The target is YlbF, a cell fate regulator of the YheA/YmcA/DUF963 family from Alicyclobacillus.

Target sequence: MDRNQLLVQASELADLIAESEEAAAYREAQARLAANREASALLRQFRELREQVGEFQARKVPPLHYRHLLEQADALLSELHRIPDVQSFEMAEKRLNDLLDAVTARLSAAIAEPPQNV

Starting nanobody (numbered sequentially, not by an antibody scheme): QVQLQESGGGVVGPGGSLRLACAFSGRVLRVNAMAWFRQTPGEERDFVAAISRSRRSTSYGDFVEGRFTITRDNAKNTVNLQMNFLKPEDTADYYCAAEAEVGLLSYDTYWGQGTQVTVSS

This is the structural model for those sequences.
């Protein structure tokens, strides 16, 4: 099998992954999260706080001077993790990543083993 | 998977100019802050400049003294550092850094391999 034929097989694998239950659940969870007004508002607030914290960190401001922002970010994160659509997205994300990791592990294992009966 | 690729380093005379560029590639939900640091052998990395995703916030290390300008292109996930009026003390390895949201509310910081800037007296 030449290199071009290998890449065709890889593209077919990519299509199968895209059509998998894991990928479908991920896309559905992503859409529900994007449509959730409560989650979207909290995500926006958390990301804005994180941007402010990042500015202080880049300027090497001592953490004591922005501890209140860190505490607010932790509180928002706790609220986000209690929302069912956020939990569902995180679960779907993990399931898809586990599938991709398993595929990578199978490819790595195949390379590590010598060919049989040359 | 995720990579930062710096370019634009080189050798220049005092008072000269260089433009560093850095491109973020890889699958992430969003690229947040991007920054430049520099390091000379045997010393800690020094903060040079940073720019937020919104581009509303930029900051510079004190030694920059208005000589450098950081900009970014969010469509291409690239950051640039325009360095003017270069001095021999600006000689260092310059590193690009970026914070990215790699999964929902999961953040990592990435570093490039560095690009050498030499200002010969």
């Amino acid at each position: 099998m030449d290199r071009n034929q290998l890449l065709v097989q890889a593209s077919e694998l990519a299509d199968l992954i895209a059509e998998s239950e894991e990928a479908a659940a991920y896309r559905e969870a992503q859409a529900r999260l994007a449509a959730n007004r409560e989650a979207s508002a909290l995500l926006r607030q958390f990301r804005e706080l994180r941007e402010q914290v990042g500015e202080f960190q880049a300027r090497k401001v001592p953490p004591l001077h922005y501890r209140h922002l860190l505490e607010q970010a932790d509180a928002l994160l706790s609220e986000l993790h209690r929302i069912p659509d956020v939990q569902s997205f995180e679960m779907a994300e993990k399931r898809l990543n586990d599938l991709l990791d398993a595929v990578t592990a199978r490819l790595s294992a195949a390379i590590a083993e010598p060919p049989q009966n040359v | 998977q995720v990579q930062l690729q710096e370019s634009g380093g080189g050798v220049v005379g005092p008072g000269g100019s260089l433009r560093l560029a850095c491109a973020f590639s890889g699958r992430v939900l969003r690229v947040n802050a991007m920054a430049w640091f520099r390091q000379t052998p045997g010393e800690e990395r020094d903060f040079v400049a940073a720019i937020s995703r919104s581009r509303r916030s930029t900051s510079y290390g004190d030694f920059v003294e208005g000589r450098f300008t950081i900009t970014r292109d969010n469509a291409k996930n690239t950051v640039n550092l325009q360095m003017n009026f270069l001095k021999p003390e600006d000689t260092a390895d310059y590193y690009c850094a970026a914070e990215a949201e790699v999964g929902l509310l999961s953040y990592d910081t990435y570093w490039g391999q560095g690009t050498q800037v030499t200002v010969s007296s």

All structures and binding effects here are computed predictions, and none has been measured.

## Candidate 1

Q: Is Tyr107 to Asp, in the binder's CDR3, deleterious to binding?

A: Yes, it is predicted to be severely deleterious. Tyr107 lies against the target's Phe46 and Arg50, and with Asp no reliable complex emerges. A short, charged side chain probably cannot replace the ring's broad surface, even beside an arginine. The starting design remains the parent, the best design so far.

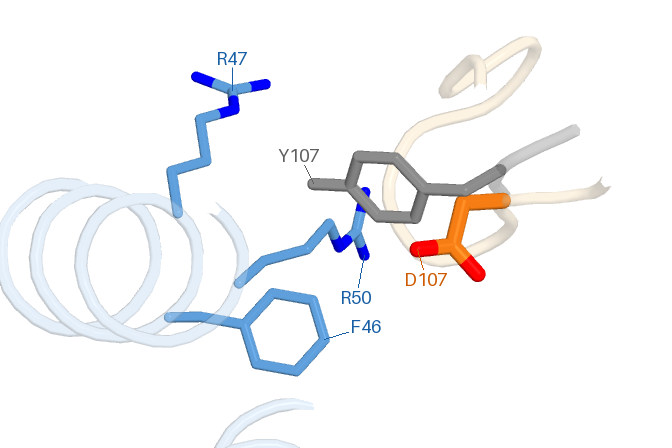
Tyr107 to Asp near the target's Phe46, Arg47 and Arg50, with the old side chain gray, the new one orange and target residues blue. These views use one predicted model apiece and draw its polar contacts as dashes; the discussion ignores those that don't recur across predictions.

## Candidate 2

Q: Does the version with Leu104 to Met and Tyr107 to Arg bind better than the parent?

A: No, it is predicted to be a far poorer binder and is dropped. In the parent's CDR3, Leu104 nestles against the target's Leu33, Leu43 and Phe89, and its backbone hydrogen-bonds to Glu93. The candidate has no dependable pose. Arg107 might be repelled by the target's Arg50, but the two substitutions cannot be judged separately.

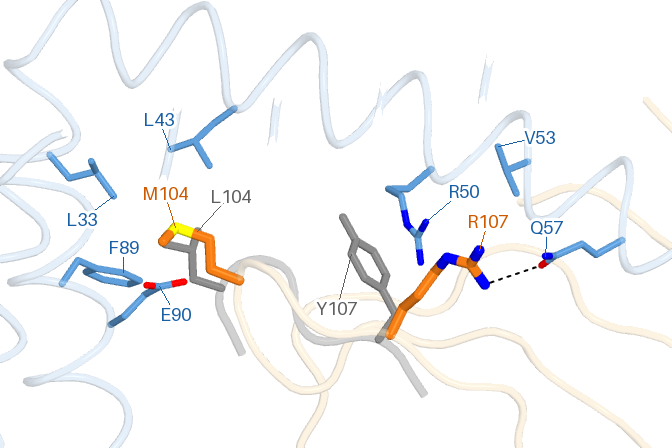
Leu104 to Met and Tyr107 to Arg, with target residues including Leu33, Leu43, Arg50 and Phe89.

## Candidate 3

Q: How do Leu104 to Tyr and Tyr107 to Leu together change binding?

A: They sharply erode predicted binding, and the parent stays. The swap preserves composition, yet the model cannot place the binder with confidence. Tyr may crowd the hydrophobic site that holds Leu104, or Leu may cover the target's Phe46 and Arg50 less well than a ring.

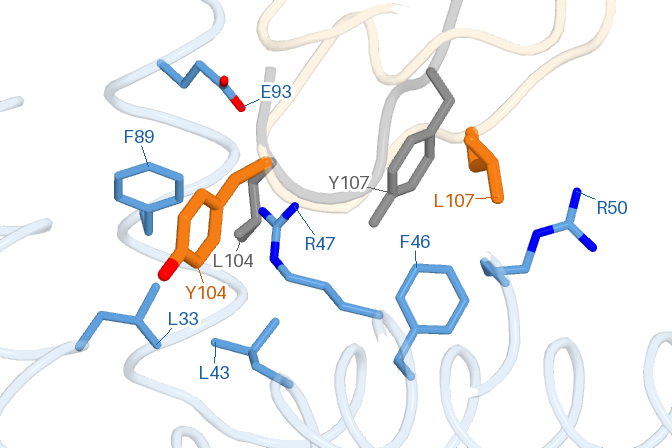
Leu104 to Tyr and Tyr107 to Leu, with target residues including Leu43, Phe46, Arg50 and Phe89.

## Candidate 4

Q: Is Ser59 to Gly, in CDR2, deleterious to binding?

A: No, it is predicted to be advantageous, and this candidate becomes the parent. Ser59 rests on the target's Arg59, whereas Gly59 forms a backbone-to-backbone hydrogen bond with the target's Ala58. Removing the side chain seems to allow a closer approach: the binder's Phe47, Ala50 and Ser52 gain contacts with the target's Lys60, Ala58 and Glu55, respectively.

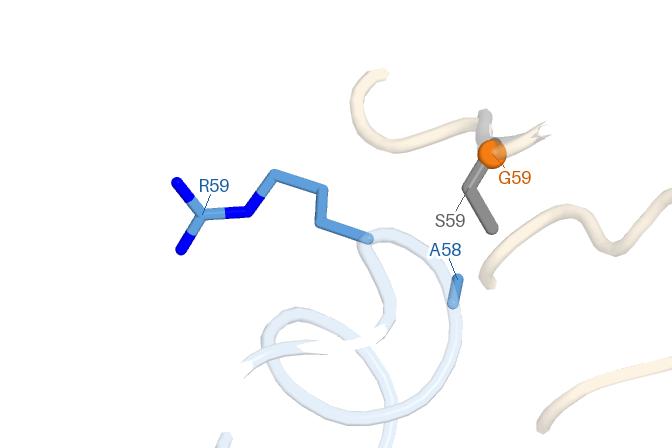
Ser59 to Gly beside the target's Ala58 and Arg59, with the old binder laid onto the new pose.

## Candidate 5

Q: Is the Leu105 to Ile version a better binder than the parent?

A: No, they are predicted to be on par, so the parent is kept. Leu105, in CDR3, sits among the target's Leu43, Phe46, Leu77 and Leu80, while Ile touches His81 and Val86 instead. The binder's Asn32 and Tyr107 gain hydrogen bonds to the target's Arg50, which may offset the lost packing.

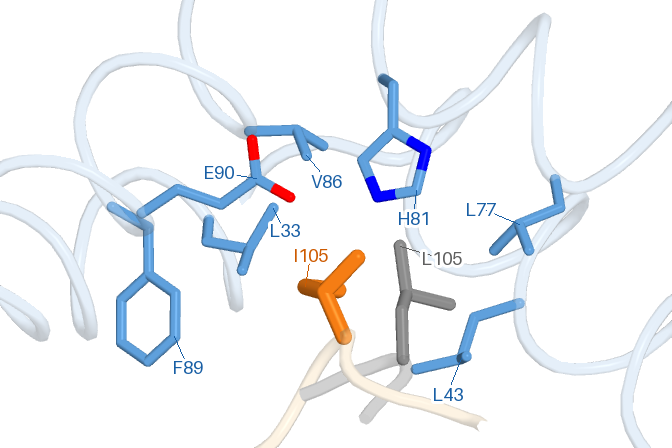
Leu105 to Ile, with target residues including Leu43, Leu77, His81 and Val86.

## Candidate 6

Q: What do Ser57 to Arg, Gly59 to Phe and Tyr107 to Ile do to binding?

A: They erode predicted binding and are not kept. In CDR2, Arg57 trades serine's hydrogen bonds with the target's Glu55 and Arg59 for a salt bridge to Glu55. Phe59 leans on those same target residues but loses the backbone bond to Ala58, and Ile107 keeps the target's Arg50 while losing Phe46. The pose shifts, and no single substitution can be blamed.

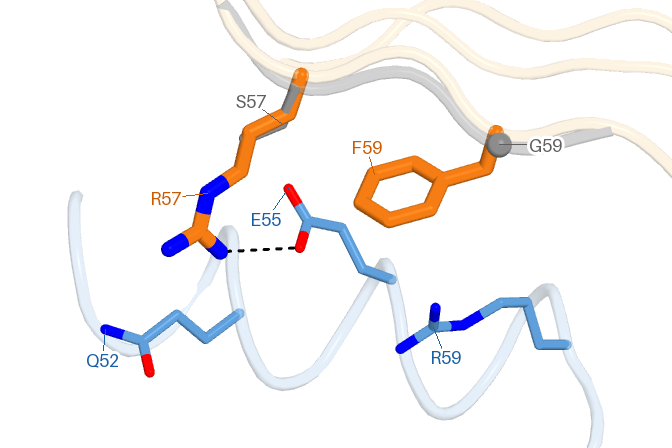
Ser57 to Arg and Gly59 to Phe near the target's Gln52, Glu55 and Arg59, with the old binder laid onto the new pose.

## Candidate 7

Q: Is Asn32 to Val, in CDR1, deleterious to binding?

A: Yes, it is predicted to be deleterious, and the parent stands. Asn32 only grazes the target's Arg50, and Val only grazes Glu51, so the direct contacts explain little. The cost may be indirect, since the contacts that the binder's Phe47, Ala50 and Ser52 gained with Gly59 disappear.

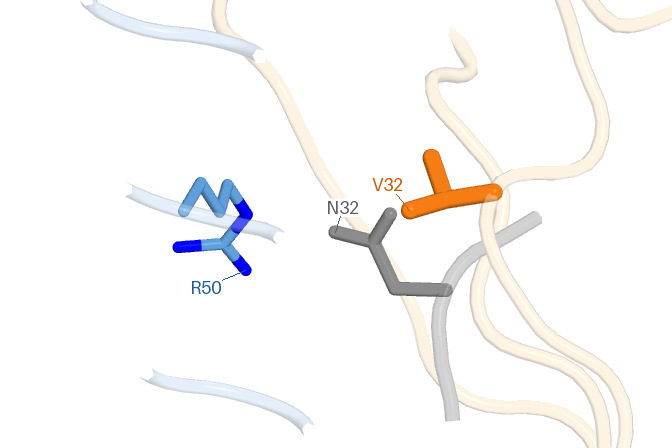
Asn32 to Val beside the target's Arg50.

## Candidate 8

Q: Does the Ser57 to Gly version bind better than the parent?

A: No, it is predicted to be a poorer binder and is set aside. Ser57 hydrogen-bonds to the target's Glu55 and Arg59, which Gly scarcely reaches, and the binder's Ser52 also loses its bond to Glu55. Unlike position 59, this position appears to need a side chain.

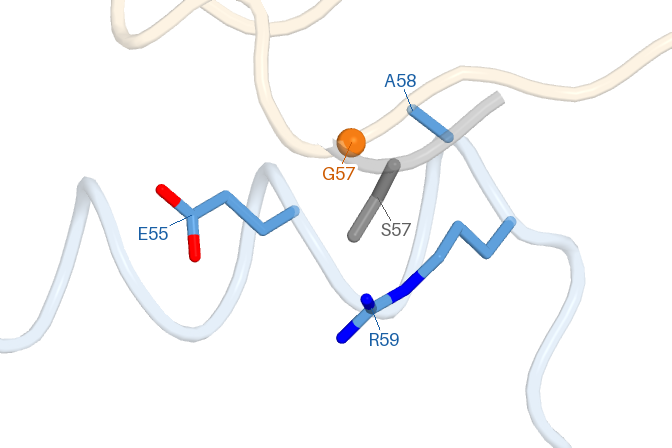
Ser57 to Gly near the target's Glu55, Ala58 and Arg59.

## Candidate 9

Q: How do Ala33 to Ile and Thr109 to Arg change binding?

A: They boost predicted binding, and both pass into the new parent. In CDR1, Ala33 just brushes the target's Gly54, whereas Ile reaches Gln57 and Ala58, and the neighboring Asn32 gains a hydrogen bond to the backbone of the target's Arg50. Position 109, in CDR3, makes no lasting contact either way. Ile filling a gap is a plausible explanation, though this pair does not isolate it.

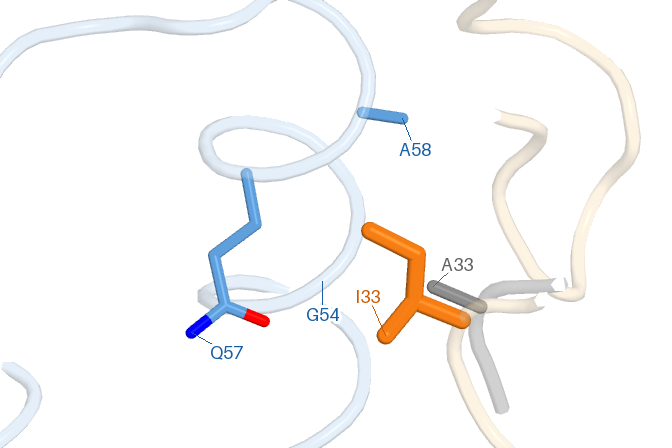
Ala33 to Ile near the target's Gly54, Gln57 and Ala58.

## Candidate 10

Q: Is Ser57 to Thr deleterious to binding?

A: Yes, it is predicted to be deleterious, so Ser stays. Thr keeps a hydrogen bond to the target's Glu55 and presses on Ala58 and Arg59, but no longer hydrogen-bonds to Arg59. Its extra methyl group may hold the hydroxyl in a less useful orientation.

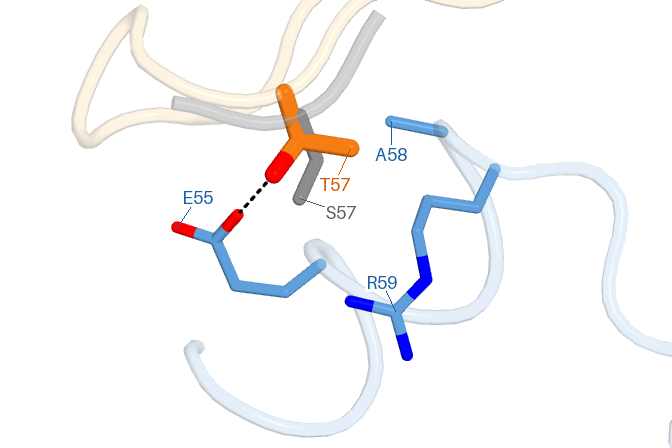
Ser57 to Thr near the target's Glu55, Ala58 and Arg59.

## Candidate 11

Q: Is the Ala50 to Val version a better binder than the parent?

A: No, the prediction puts them level, and the parent is unchanged. Either side chain at this CDR2 position touches the target's Ala58. The binder's Ile33 gives up Ala58 and picks up the target's Gly54, so the added bulk seems merely to redistribute the packing.

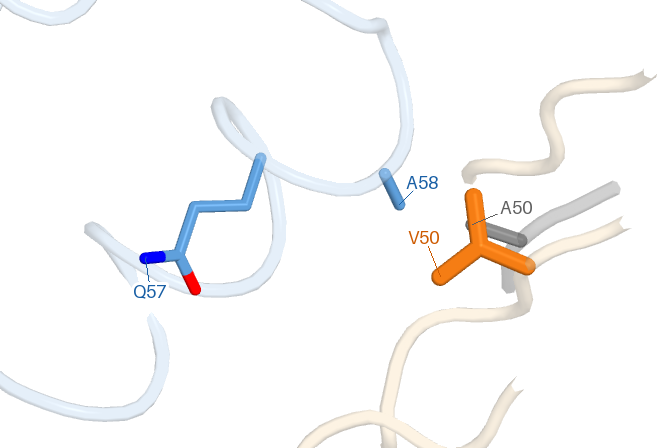
Ala50 to Val beside the target's Gln57 and Ala58.

## Candidate 12

Q: What do Leu29 to Arg, Ser57 to Arg and Ser106 to Lys do to binding?

A: They boost predicted binding, and all three are carried forward. In CDR1, Leu29 has no stable contact, but Arg29 forms a salt bridge with the target's Glu93, hydrogen-bonds to Tyr26 and lies on Phe89, despite nearing the like-charged Arg47. Arg57 exchanges serine's hydrogen bonds for a salt bridge to the target's Glu55 and packing on Gln52, while Ile33 moves onto the target's Gly54 and Glu55. Position 106, in CDR3, stays clear of the target. Charge pairing probably helps, but the credit cannot be divided.

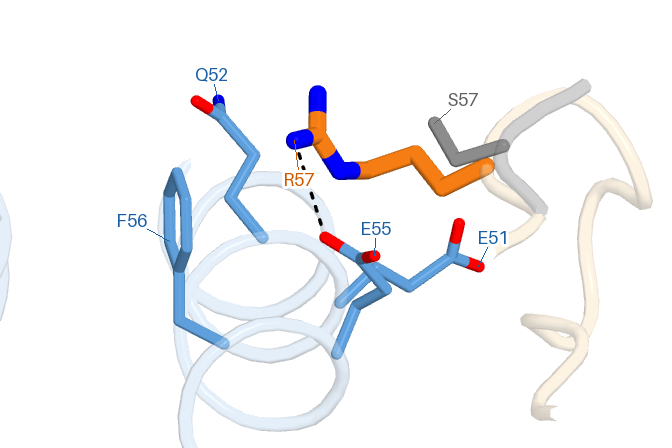
Ser57 to Arg near the target's Glu51, Gln52 and Glu55, with the old binder laid onto the new pose.

## Candidate 13

Q: Are Asn32 to Trp, Glu101 to Asp and Gly103 to Arg together deleterious to binding?

A: Yes, they are predicted to be severely deleterious and are discarded. In the parent, Asn32 bonds to the backbone of the target's Arg50 and touches Glu51. In CDR3, Glu101 pairs with the target's Arg47 and Gly103 skims Glu93. The candidate yields no trustworthy pose, so whether the cause is a bulky Trp, a shortened acid or a crowding Arg remains open.

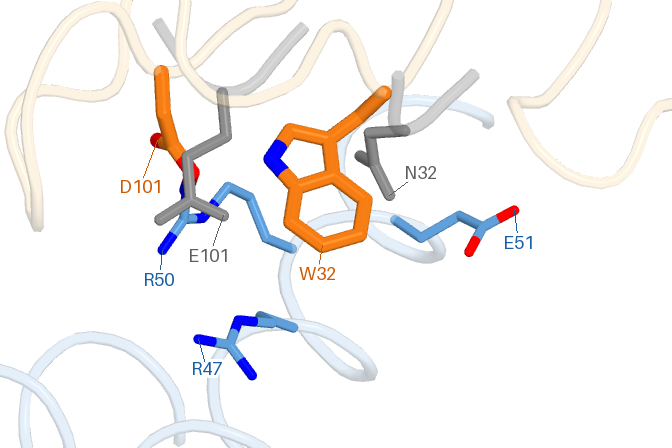
Asn32 to Trp and Glu101 to Asp near the target's Arg47, Arg50 and Glu51.

## Candidate 14

Q: Does the version with Arg57 to Trp, Thr58 to Val and Arg109 to Ser bind better than the parent?

A: No, it is predicted to be far poorer, and the parent holds. Trp57 lies on the target's Glu55 and Arg59 but cannot form a salt bridge. Positions 58 and 109 lose faint contacts with the target's Glu55 and Gln57, respectively. The binder's Asn32 and framework Arg45 also lose hydrogen bonds, suggesting a wider loosening that cannot be pinned on one substitution.

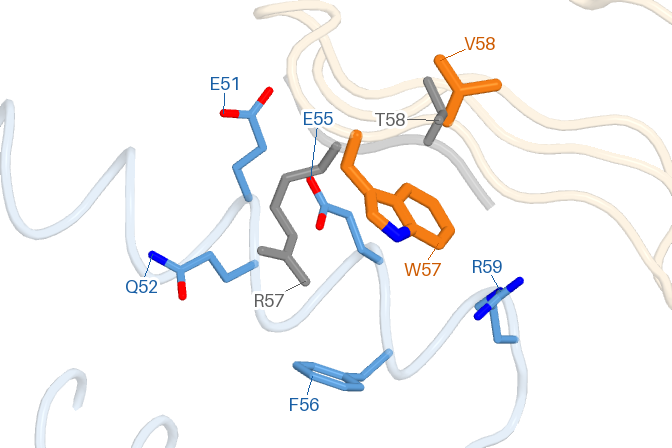
Arg57 to Trp and Thr58 to Val, with target residues including Gln52, Glu55 and Arg59.

## Candidate 15

Q: How does Arg57 to Ile change binding?

A: It erodes predicted binding, so Arg stays. Ile still touches the target's Gln52 and Glu55, but the salt bridge is gone, as is the bond from the binder's Asn32 to the target's Arg50. Together with the Gly and Thr results, this suggests that position 57 rewards strong polar interactions more than packing alone.

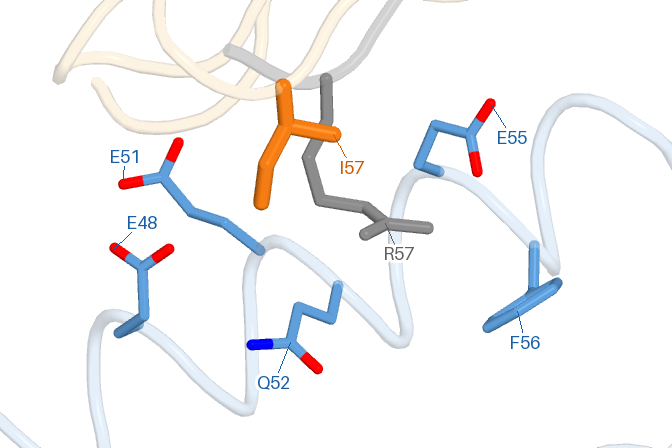
Arg57 to Ile, with target residues including Glu51, Gln52 and Glu55.

## Candidate 16

Q: Are Ser54 to Lys and Leu105 to Ile together deleterious to binding?

A: Yes, they are predicted to be deleterious, and neither is kept. In CDR2, Lys54 retains the backbone bond to the target's Glu51 but trades serine's side-chain bond for a salt bridge to Glu48. Ile105 keeps the target's Phe46, Leu77 and Leu80, exchanging Leu43 for His81. Ile105 alone is neutral in an earlier parent, which casts suspicion on Lys54 without settling the matter.

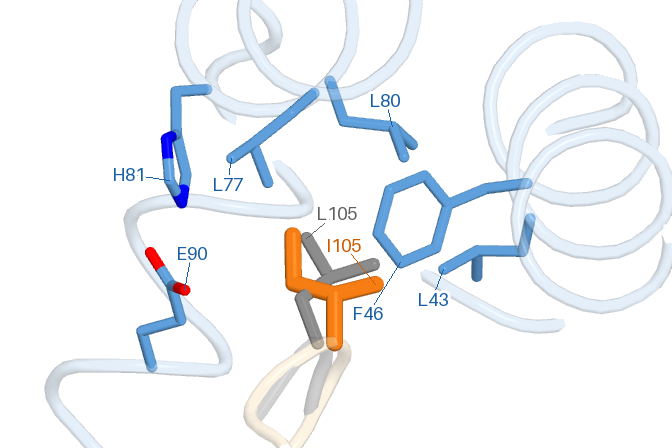
Leu105 to Ile, with target residues including Leu43, Phe46, Leu77, Leu80 and His81.

## Candidate 17

Q: Is the Ile33 to Ala version a better binder than the parent?

A: No, it is predicted to be a much poorer binder, and Ile is retained. Ile33 covers the target's Gly54 and Glu55, while Ala makes no lasting contact, and the binder's Asn32 loses its hold on the target's Arg50 and Glu51. This reversal isolates position 33, whose bulk probably fills the space over the glycine and steadies its neighbor.

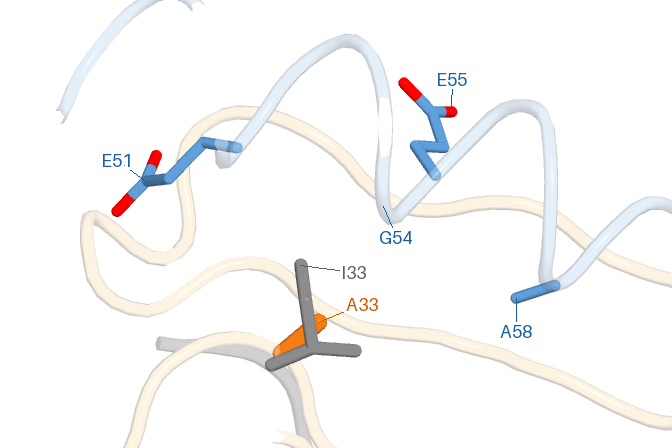
Ile33 to Ala near the target's Glu51, Gly54, Glu55 and Ala58.

## Candidate 18

Q: What does Arg30 to Tyr, in CDR1, do to binding?

A: It leaves predicted binding about as is, and the parent stays. Both side chains rest on the target's Arg47. Tyr removes a close pairing of like charges without evident benefit, so that repulsion may cost little, perhaps because the binder's Glu101 also pairs with Arg47.

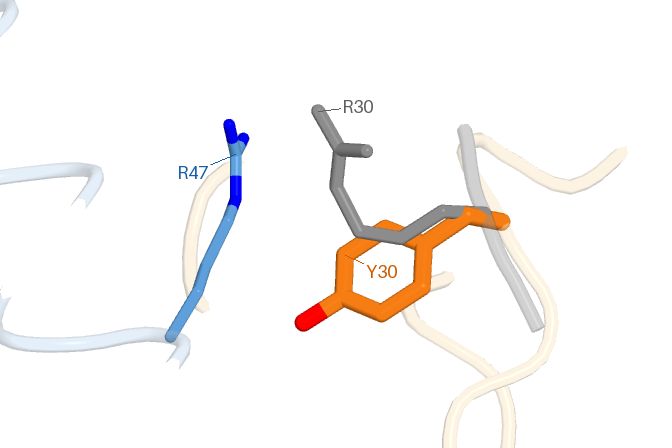
Arg30 to Tyr beside the target's Arg47.

## Candidate 19

Q: Is Gly103 to Thr deleterious to binding?

A: No, it is predicted to be advantageous, and the substitution is kept. Gly103 hardly meets the target's Glu93, whereas Thr packs against it. In CDR1, Arg27 gains a salt bridge to the target's Asp101 and contact with Leu100, though the binder's Leu104 loses the target's Leu43. Thr may both add surface and stiffen the loop.

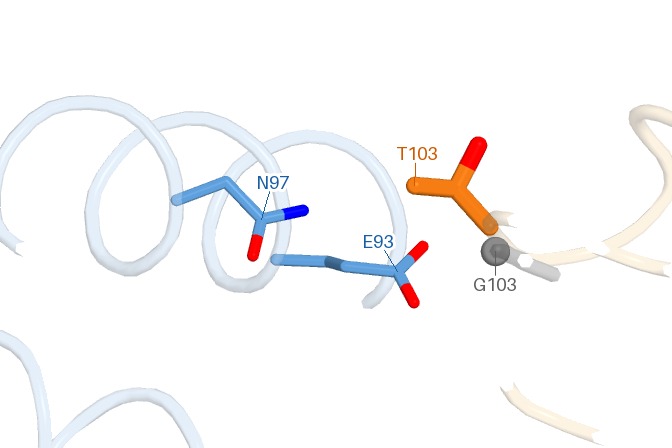
Gly103 to Thr near the target's Glu93 and Asn97.

## The resulting design

Candidate 19 is the best overall, with a confidently modelled interface and far better predicted binding than the start. It carries Leu29 to Arg, Ala33 to Ile, Ser57 to Arg, Ser59 to Gly, Gly103 to Thr, Ser106 to Lys and Thr109 to Arg.

Final sequence: QVQLQESGGGVVGPGGSLRLACAFSGRVRRVNIMAWFRQTPGEERDFVAAISRSRRRTGYGDFVEGRFTITRDNAKNTVNLQMNFLKPEDTADYYCAAEAEVTLLKYDRYWGQGTQVTVSS

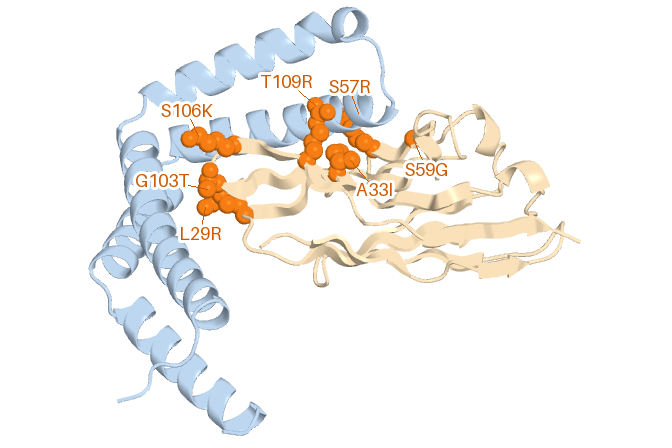
The whole final complex, with the target pale blue, the binder pale orange and side chains that differ from the start as orange spheres.

## What the predictions favor

The predictions favor a hydrophobic CDR3 anchor: Leu104 on the target's Phe89 and Glu90, Leu or Ile at 105 by the patch around Phe46, Leu77 and Leu80, and Tyr107 across Phe46 and Arg50. Around it, complementary charges pair the binder's Glu99, Glu101, Arg29 and Arg27 with the target's Arg50, Arg47, Glu93 and Asp101, respectively, although none of these pairs is tested alone.

Along the target's helix from Arg50 to Ala58, the models prefer a polar Asn32, a bulky Ile33 over Gly54, Ser52 and Ser54 bonding to Glu51, and no side chain at binder position 59. Arg57 suits the surface around the target's Glu55, though the final model shows packing there without the earlier salt bridge. Thr at 103 is preferred to Gly against the target's Glu93.

The predictions argue against replacing Tyr107, shrinking Ile33, putting Val at 32, or using Gly, Thr or Ile at 57. They also caution that a new salt bridge does not by itself make a better design, and that even a small substitution can alter contacts elsewhere in the interface.